Client: Which surface of the target does the binder cover?

Consultant: It covers several helices, along with neighbouring strands and loops, of a nuclear transport factor 2 family protein from Cyclobacteriaceae. All structures and binding effects here are computed, not measured.

Client: The target sequence is: MVKNFLCYLFVCICQFTLTAEAQVIEEIKTAGQIYAYAQIQGDYEILLDFTYPKLIERAGGRTAMKNILKQIQDTKINKGQKLTALEFGDDIQFTTNATEVHAVVPFITVTKVPGGTITSESTLIAVGTESRDNWYFIETTSINEENISKVLPSWDHSLELPYKKPPVYKEDPL

The starting 75-residue minibinder is: VDLDDFDLRDAAFSSYDQALFIIGILFIAIDDDDDGDDDEDEEFFAFALRQLRSLAQGGNSDVRNILERLEERYQ

This is the structural model for those sequences.
């Protein structure tokens, strides 16, 4: 009787206990869904809200960034290239460093091109502010262990950036 | 269609990711005078320059300004 009650109480306590880790991962995935939708739709106002502020500054400000994005988009439309899917993987690793959360987030893109599709397995860095009210995503093609501190000075080098895989082209049937 | 790895990377970028890649190179290559002899970064730097030169043909002054900053570093 008492033994069964204690086991039931322990299970109930564990069931209602959320780890800080699970909450951080849920926040990243939630922000990631909005980001992925905005990427597919080309909604640059939403995407700029997810853009690491120092990158906007390097572009010359928000208006300059929008102008660059519009020109790149026009070029991709003329080439018949369209992002059709962006999905996040489940294996998210993160650290809390100083007042920020830094995460390595796997993601997969599918791009329609003339004659076929291109699939890319890649990695984003997610940056959570102190309050975790804001999340930013950083593209990592040019980022490695030697240069990441130039973008994120408080980066915890215990986080590992995965080896970068080349994209894969698949020709359409017929 | 036979594409090399950089042609595939170019096509695989969303418009947003391509912009971030180019501007990210500015963080890595231009604002740190410690170039080192890291040959891996040279391939991505040349790739970013090629993308910017193509985009600059459209006459966008913001693209041209970024291109000029990167070319100063590479030269």
């Amino acid at each position: 009787m008492v033994k069964n009650f204690l086991c039931y109480l322990f299970v109930c306590i564990c069931q209602f206990t959320l780890t800080a880790e699970a909450q951080v991962i849920e926040e990243i995935k939630t922000a990631g869904q909005i980001y992925a939708y905005a990427q597919i739709q080309g909604d640059y106002e939403i995407l700029l809200d997810f853009t690491y502020p120092k990158l906007i500054e390097r572009a010359g400000g928000r208006t300059a960034m929008k102008n660059i994005l519009k020109q790149i988009q026009d070029t991709k439309i003329n080439k018949g290239q369209k992002l059709t899917a962006l999905e996040f993987g489940d294996d998210i690793q993160f650290t809390t460093n100083a007042t920020e959360v830094h995460a390595v987030v796997p993601f997969i893109t599918v791009t329609k091109v003339p004659g076929g599709t291109i699939t890319s397995e890649s990695t984003l860095i997610a940056v959570g502010t102190e309050s975790r009210d804001n999340w930013y995503f950083i593209e990592t093609t040019s980022i490695n262990e030697e240069n990441i501190s130039k973008v994120l000075p408080s980066w915890d080098h215990s986080l590992e950036l995965p080896y970068k895989k080349p994209p894969v082209y698949k020709e359409d049937p017929l | 269609v036979d594409l090399d790895d950089f042609d595939l990377r170019d096509a695989a970028f969303s418009s947003y990711d391509q912009a971030l890649f180019i501007i990210g190179i500015l963080f890595i290559a231009i604002d740190d005078d410690d170039d080192g002899d890291d040959d891996e970064d040279e391939e991505f730097f040349a790739f970013a320059l090629r993308q910017l030169r193509s985009l600059a043909q459209g006459g966008n002054s913001d693209v041209r300004n970024i291109l000029e900053r990167l070319e100063e570093r590479y030269q």

Binder Gln18 packs on target Ile72 and hydrogen-bonds to Lys76. Tell me whether Gln18Tyr improves predicted affinity.

Consultant: No, predicted affinity drops. Tyrosine keeps the Ile72 contact but loses the hydrogen bond, and a few contacts elsewhere disappear. The rigid ring may fit less well than flexible glutamine.

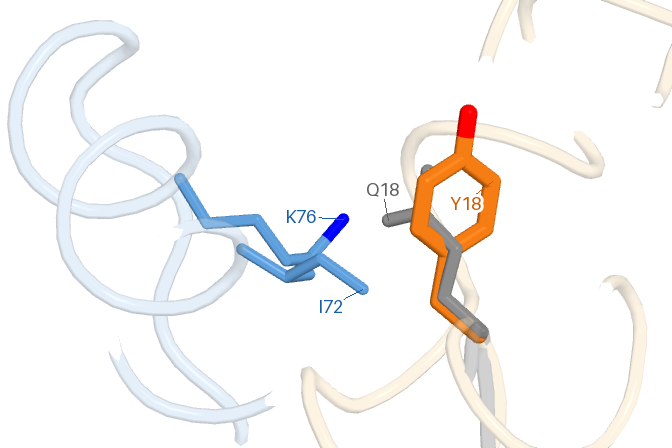
Gln18Tyr beside target Ile72 and Lys76, with the old side chain gray, the new one orange and target residues blue. Throughout, dashed lines are the polar contacts of just the one model drawn; some don't hold up in repeat predictions, and the text doesn't count them.

Client: Binder Ala19 rests on target Leu69. True or false: the Ala19Phe design binds less tightly than the best design so far.

Consultant: False; modelled binding is roughly equal. The ring reaches target Ala59, Met65, Ile68, Leu69 and Ile72, while binder Tyr16 loses Leu69. This hydrophobic pocket apparently accepts extra bulk without rewarding it.

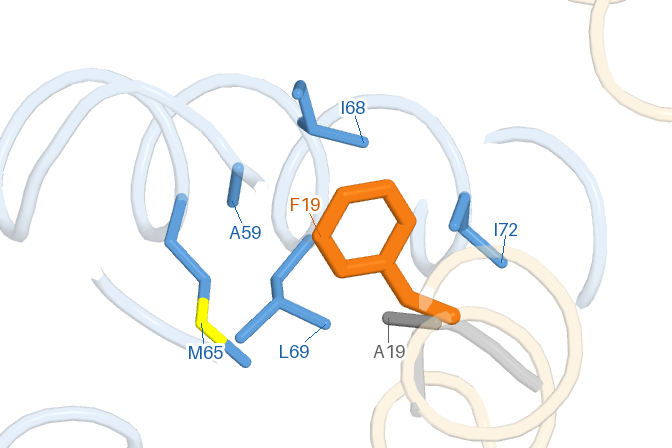
Ala19Phe with target Ala59, Met65, Ile68, Leu69 and Ile72.

Client: Binder Gly24 only grazes target Leu55 and Ser142. Does the Gly24Thr design bind less well?

Consultant: No, it is predicted to bind better, and becomes the best design so far. Threonine packs on target Ile143, probably filling space that glycine leaves empty. It may also stiffen the binder's second helix.

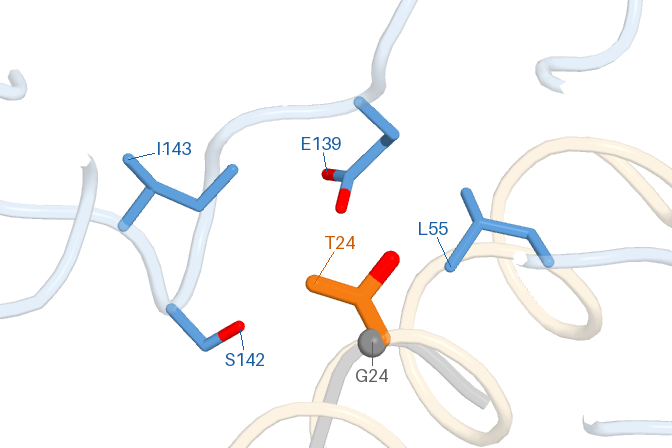
Gly24Thr with target Leu55, Glu139, Ser142 and Ile143.

Client: Binder Arg9 lies against target Pro167. Does Arg9Gln, added to that design, improve affinity?

Consultant: Yes, computed affinity improves, so this mutation is carried forward too. Glutamine also lies against Pro167, so the contacts don't explain the gain.

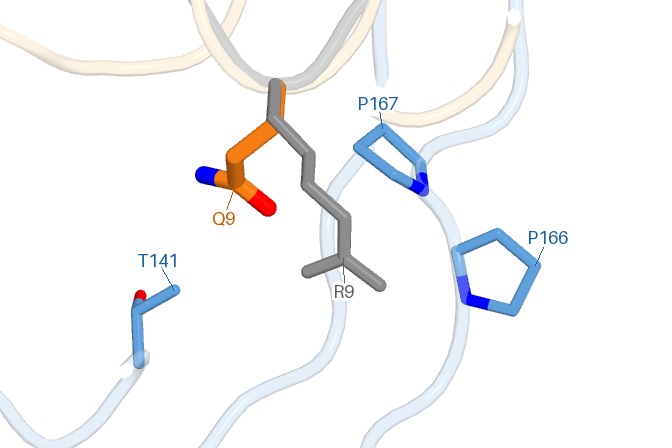
Arg9Gln with target Thr141, Pro166 and Pro167.

Client: The binder's own Leu55 packs on target Ile72 and Thr75. True or false: Leu55Pro binds less tightly than the best design so far.

Consultant: True, it is expected to bind less tightly. Proline keeps both contacts, but it lacks a backbone NH and likely strains the binder's third helix.

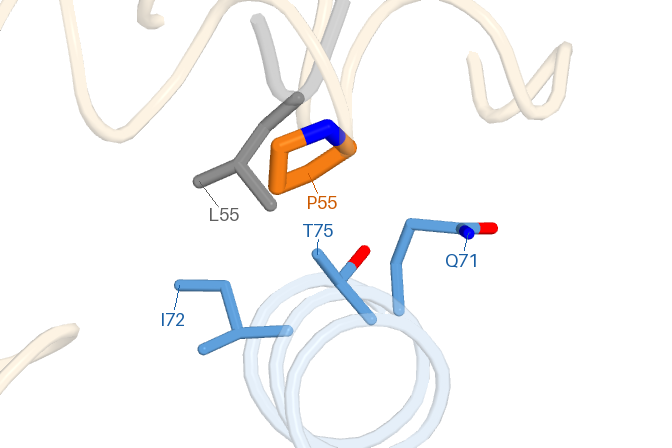
Binder mutation Leu55Pro with target Gln71, Ile72 and Thr75.

Client: Binder Ala12 touches target Pro167, and its backbone hydrogen-bonds to Thr111. Does the Ala12Tyr design bind less well?

Consultant: Yes, less well in the prediction. Tyrosine packs on target Ile118 and Pro167, but the backbone bond goes, and binder Leu8 and Gln9 lose Pro167. Despite new contacts nearby, the ring seems to push the first helix out of place.

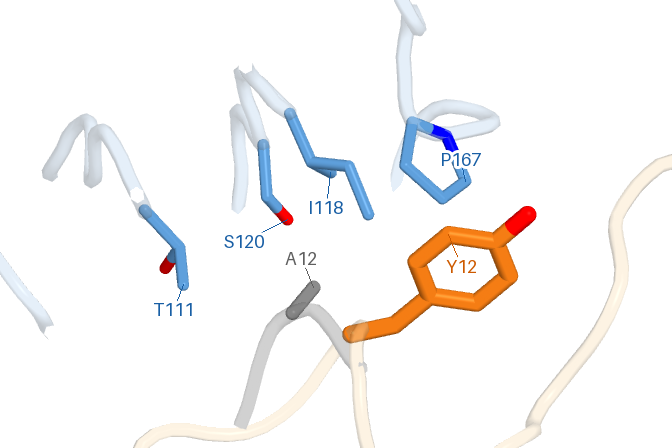
Ala12Tyr with target Thr111, Ile118, Ser120 and Pro167.

Client: In the best design so far, binder Gln18 has just its contact with target Ile72. Tell me whether Gln18Ile improves affinity.

Consultant: No, predicted affinity falls sharply. Isoleucine still meets Ile72, but binder Asp62 and Ile66 in the fourth helix lose target contacts. As with tyrosine, a stiffer, greasier residue may suit this spot near target Lys76 poorly, though the size of the drop is unexplained.

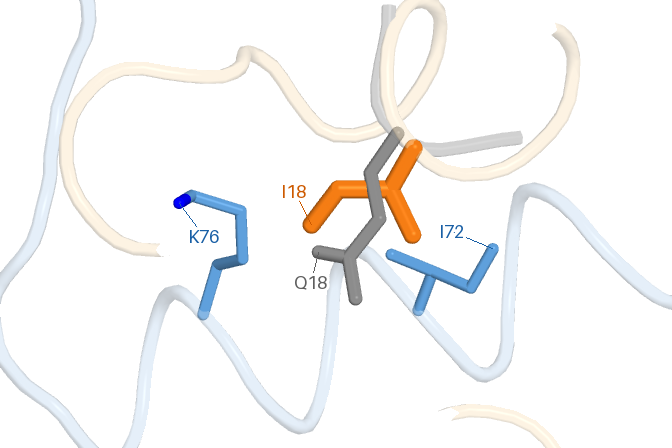
Gln18Ile with target Ile72 and Lys76.

Client: Binder Phe6, in the first helix, has no lasting contact with the target. True or false: Phe6Tyr weakens binding.

Consultant: False; computed binding is about equal. Tyrosine makes no lasting contact either, so its hydroxyl presumably has nothing to engage. Phe6 stays.

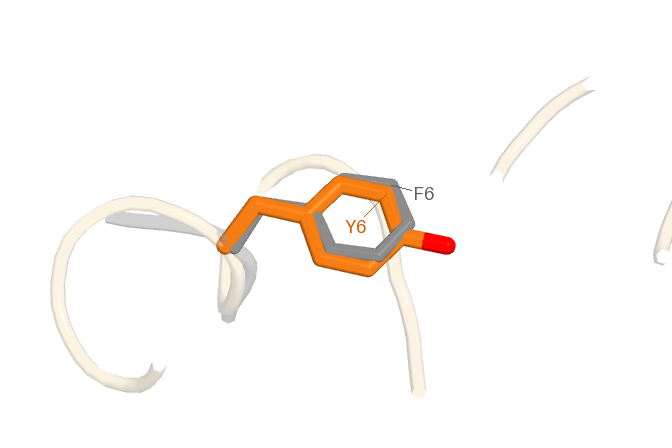
Phe6Tyr, with no target residue close enough to be drawn.

Client: Binder Arg69 hydrogen-bonds to the backbone of target Arg58, bringing two positive charges together. Does the Arg69Met design bind less well?

Consultant: No, it is predicted to bind just as well. Methionine merely brushes Arg58. Losing the repulsion may offset losing the hydrogen bond, and Arg69 remains.

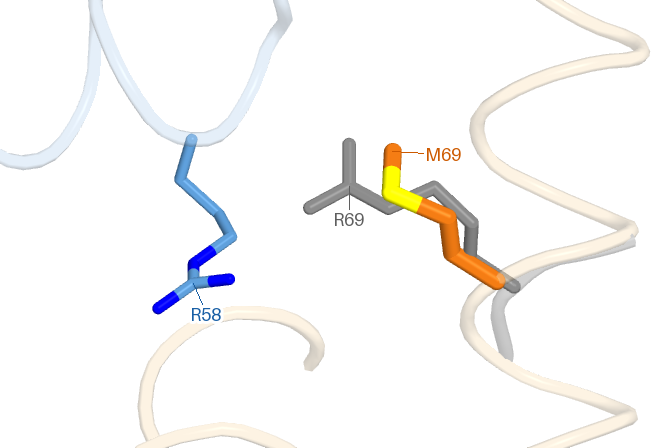
Arg69Met with target Arg58.

Client: Binder Ala12 still has its backbone bond to target Thr111 and its Pro167 contact. Does Ala12Leu improve affinity?

Consultant: No, modelled affinity drops steeply. Leucine touches Pro167, but the Thr111 bond is lost, and binder Leu8 and Gln9 again come off Pro167. Both larger residues cause these same losses, which suggests this position needs to be small.

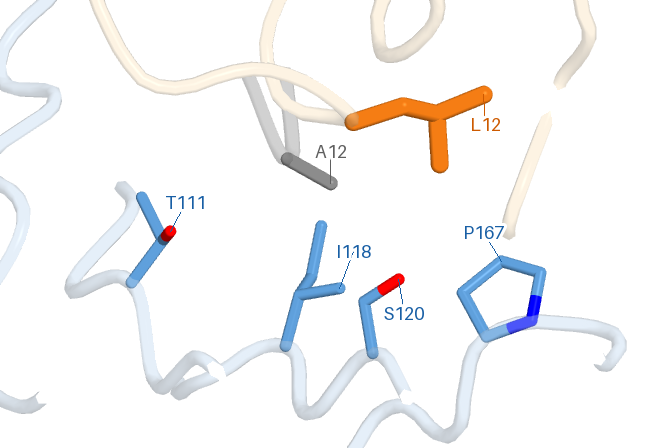
Ala12Leu with target Thr111, Ile118, Ser120 and Pro167.

Client: Binder Asp32, in a loop, starts out paired with target Lys150 but has no stable partner in the best design so far. True or false: Asp32Ser binds less tightly.

Consultant: False; expected binding is much the same. Serine only skims Lys150, so the charge here probably contributes little. The mutation is not kept.

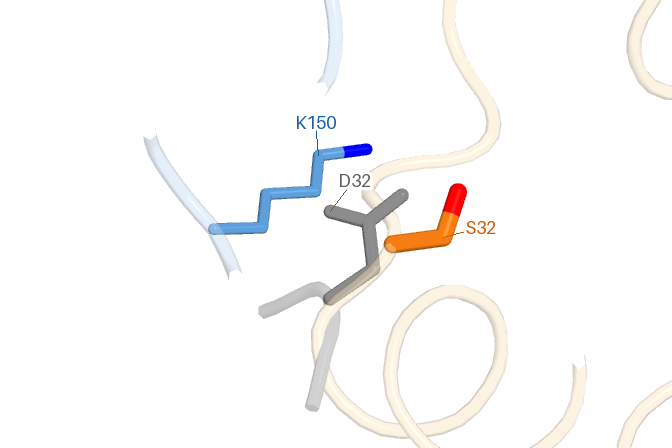
Asp32Ser with target Lys150.

Client: Binder Ile28 packs on target Asn147. Does the Ile28Arg design bind less well?

Consultant: Yes, far less well by prediction, and the binder has no reliable modelled position on the target. A long, positive side chain near target Lys150 could bring crowding and repulsion, but there are no trustworthy contacts to confirm that.

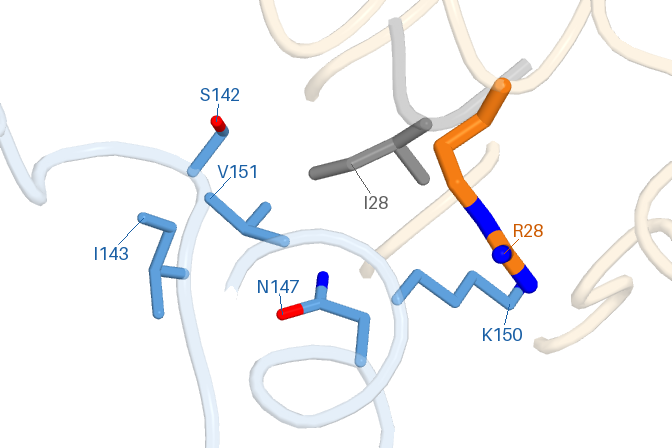
Ile28Arg laid onto the earlier design's pose, with target Ser142, Ile143, Asn147, Lys150 and Val151.

Client: Binder Ile30 leans on target Arg58. Tell me whether Ile30Glu improves affinity.

Consultant: Yes, predicted affinity improves, making this the best design so far, with Thr24 and Gln9 retained. Glutamate still packs on Arg58 and adds a salt bridge, the likely source of the gain.

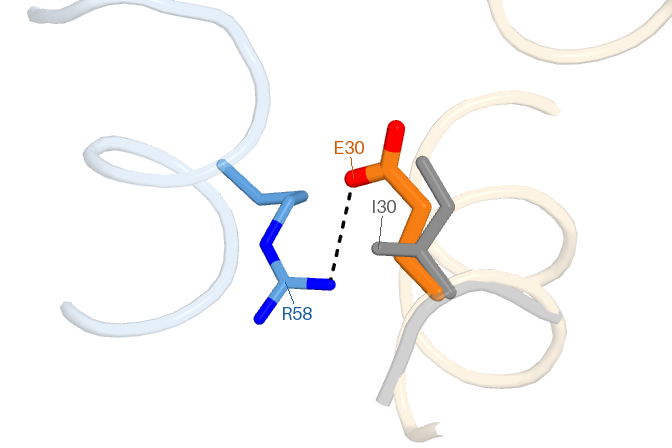
Ile30Glu with target Arg58.

Client: Binder Ala19 still sits on target Leu69. True or false: Ala19Asp binds less tightly than this new design.

Consultant: True, it is predicted to bind far less tightly, and no dependable bound arrangement emerges. Since the pocket takes phenylalanine, size is an unlikely cause. Burying a charge among hydrophobic residues is the more plausible cost.

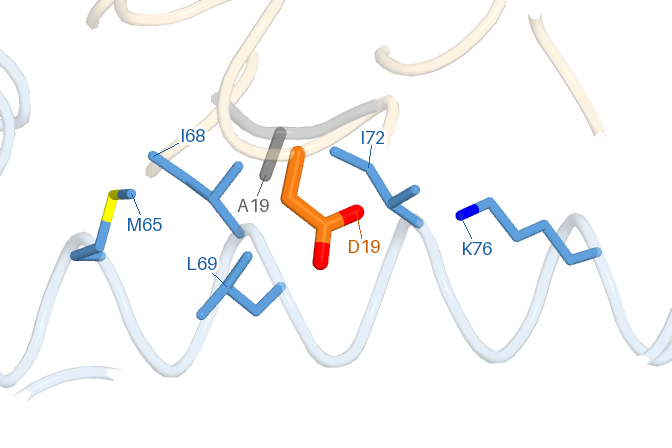
Ala19Asp with target Met65, Ile68, Leu69, Ile72 and Lys76.

Client: Binder Leu20 packs on target Met65 and Glu139. Does the Leu20Gln design bind less well?

Consultant: No, just as well in the model. Glutamine keeps Glu139, gives up Met65 and hydrogen-bonds to the backbone of target Phe137. That looks like an even trade, and Leu20 stays.

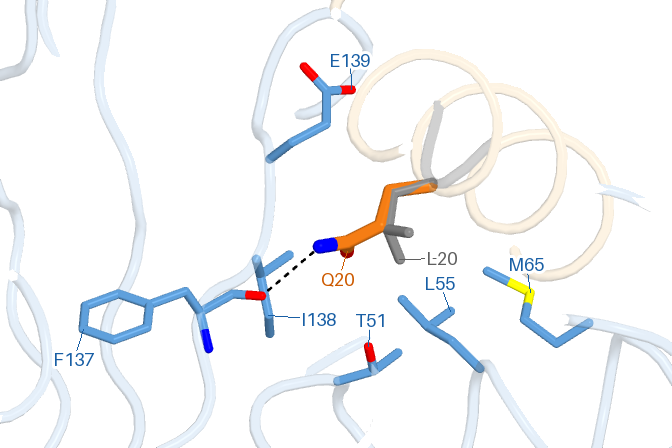
Leu20Gln with target Thr51, Leu55, Met65, Phe137, Ile138 and Glu139.

Client: Binder Gly58, in the third helix, scarcely meets target Gln71. Does Gly58Ala improve affinity?

Consultant: No, computed affinity is steady. Alanine hardly reaches Gln71 either, so its methyl group seems to add little.

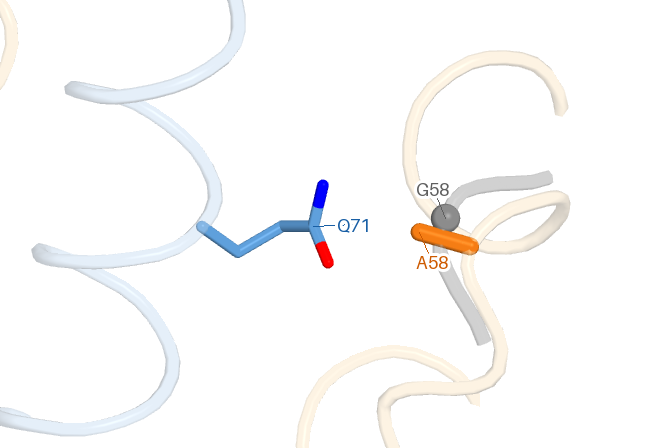
Gly58Ala with target Gln71.

Client: Which design is best overall?

Consultant: The one carrying Gly24Thr, Arg9Gln and Ile30Glu. It is predicted to bind far better than the start, with a confidently modelled interface. Its sequence is: VDLDDFDLQDAAFSSYDQALFIITILFIAEDDDDDGDDDEDEEFFAFALRQLRSLAQGGNSDVRNILERLEERYQ

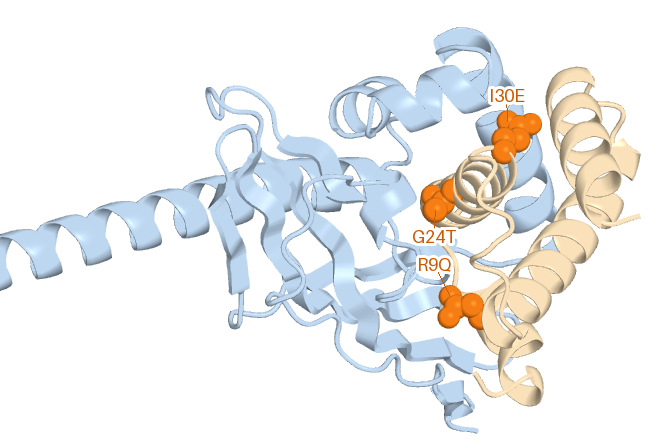
The whole final complex, with the target pale blue, the binder pale orange and the side chains that differ from the start as orange spheres.

Client: What does this target want from a binder?

Consultant: The predictions favor an interface built around the binder's second helix. Binder Tyr16 packs on target Tyr35, Leu47 and Leu69 and hydrogen-bonds to Thr51, while binder Ser14 and Asp17 hydrogen-bond to target Gln39. Binder Phe21 covers target Thr141 and Ser142, and binder Ile23 and Phe27 meet target Leu55. No mutation probes these positions, so their roles are inferred from contacts alone.

Elsewhere on the binder, the predictions favor threonine over glycine at 24, against target Ile143, glutamate at 30 to pair with target Arg58, and glutamine over arginine at 9. They also favor a small residue at 12, flexible, polar glutamine at 18, a nonpolar residue at 19 and isoleucine at 28. Positions 6, 20, 32, 58 and 69 tolerate the substitutions discussed. What they disfavor is bulk at 12, tyrosine or isoleucine at 18, a buried charge at 19, arginine at 28 and proline in the helix at 55.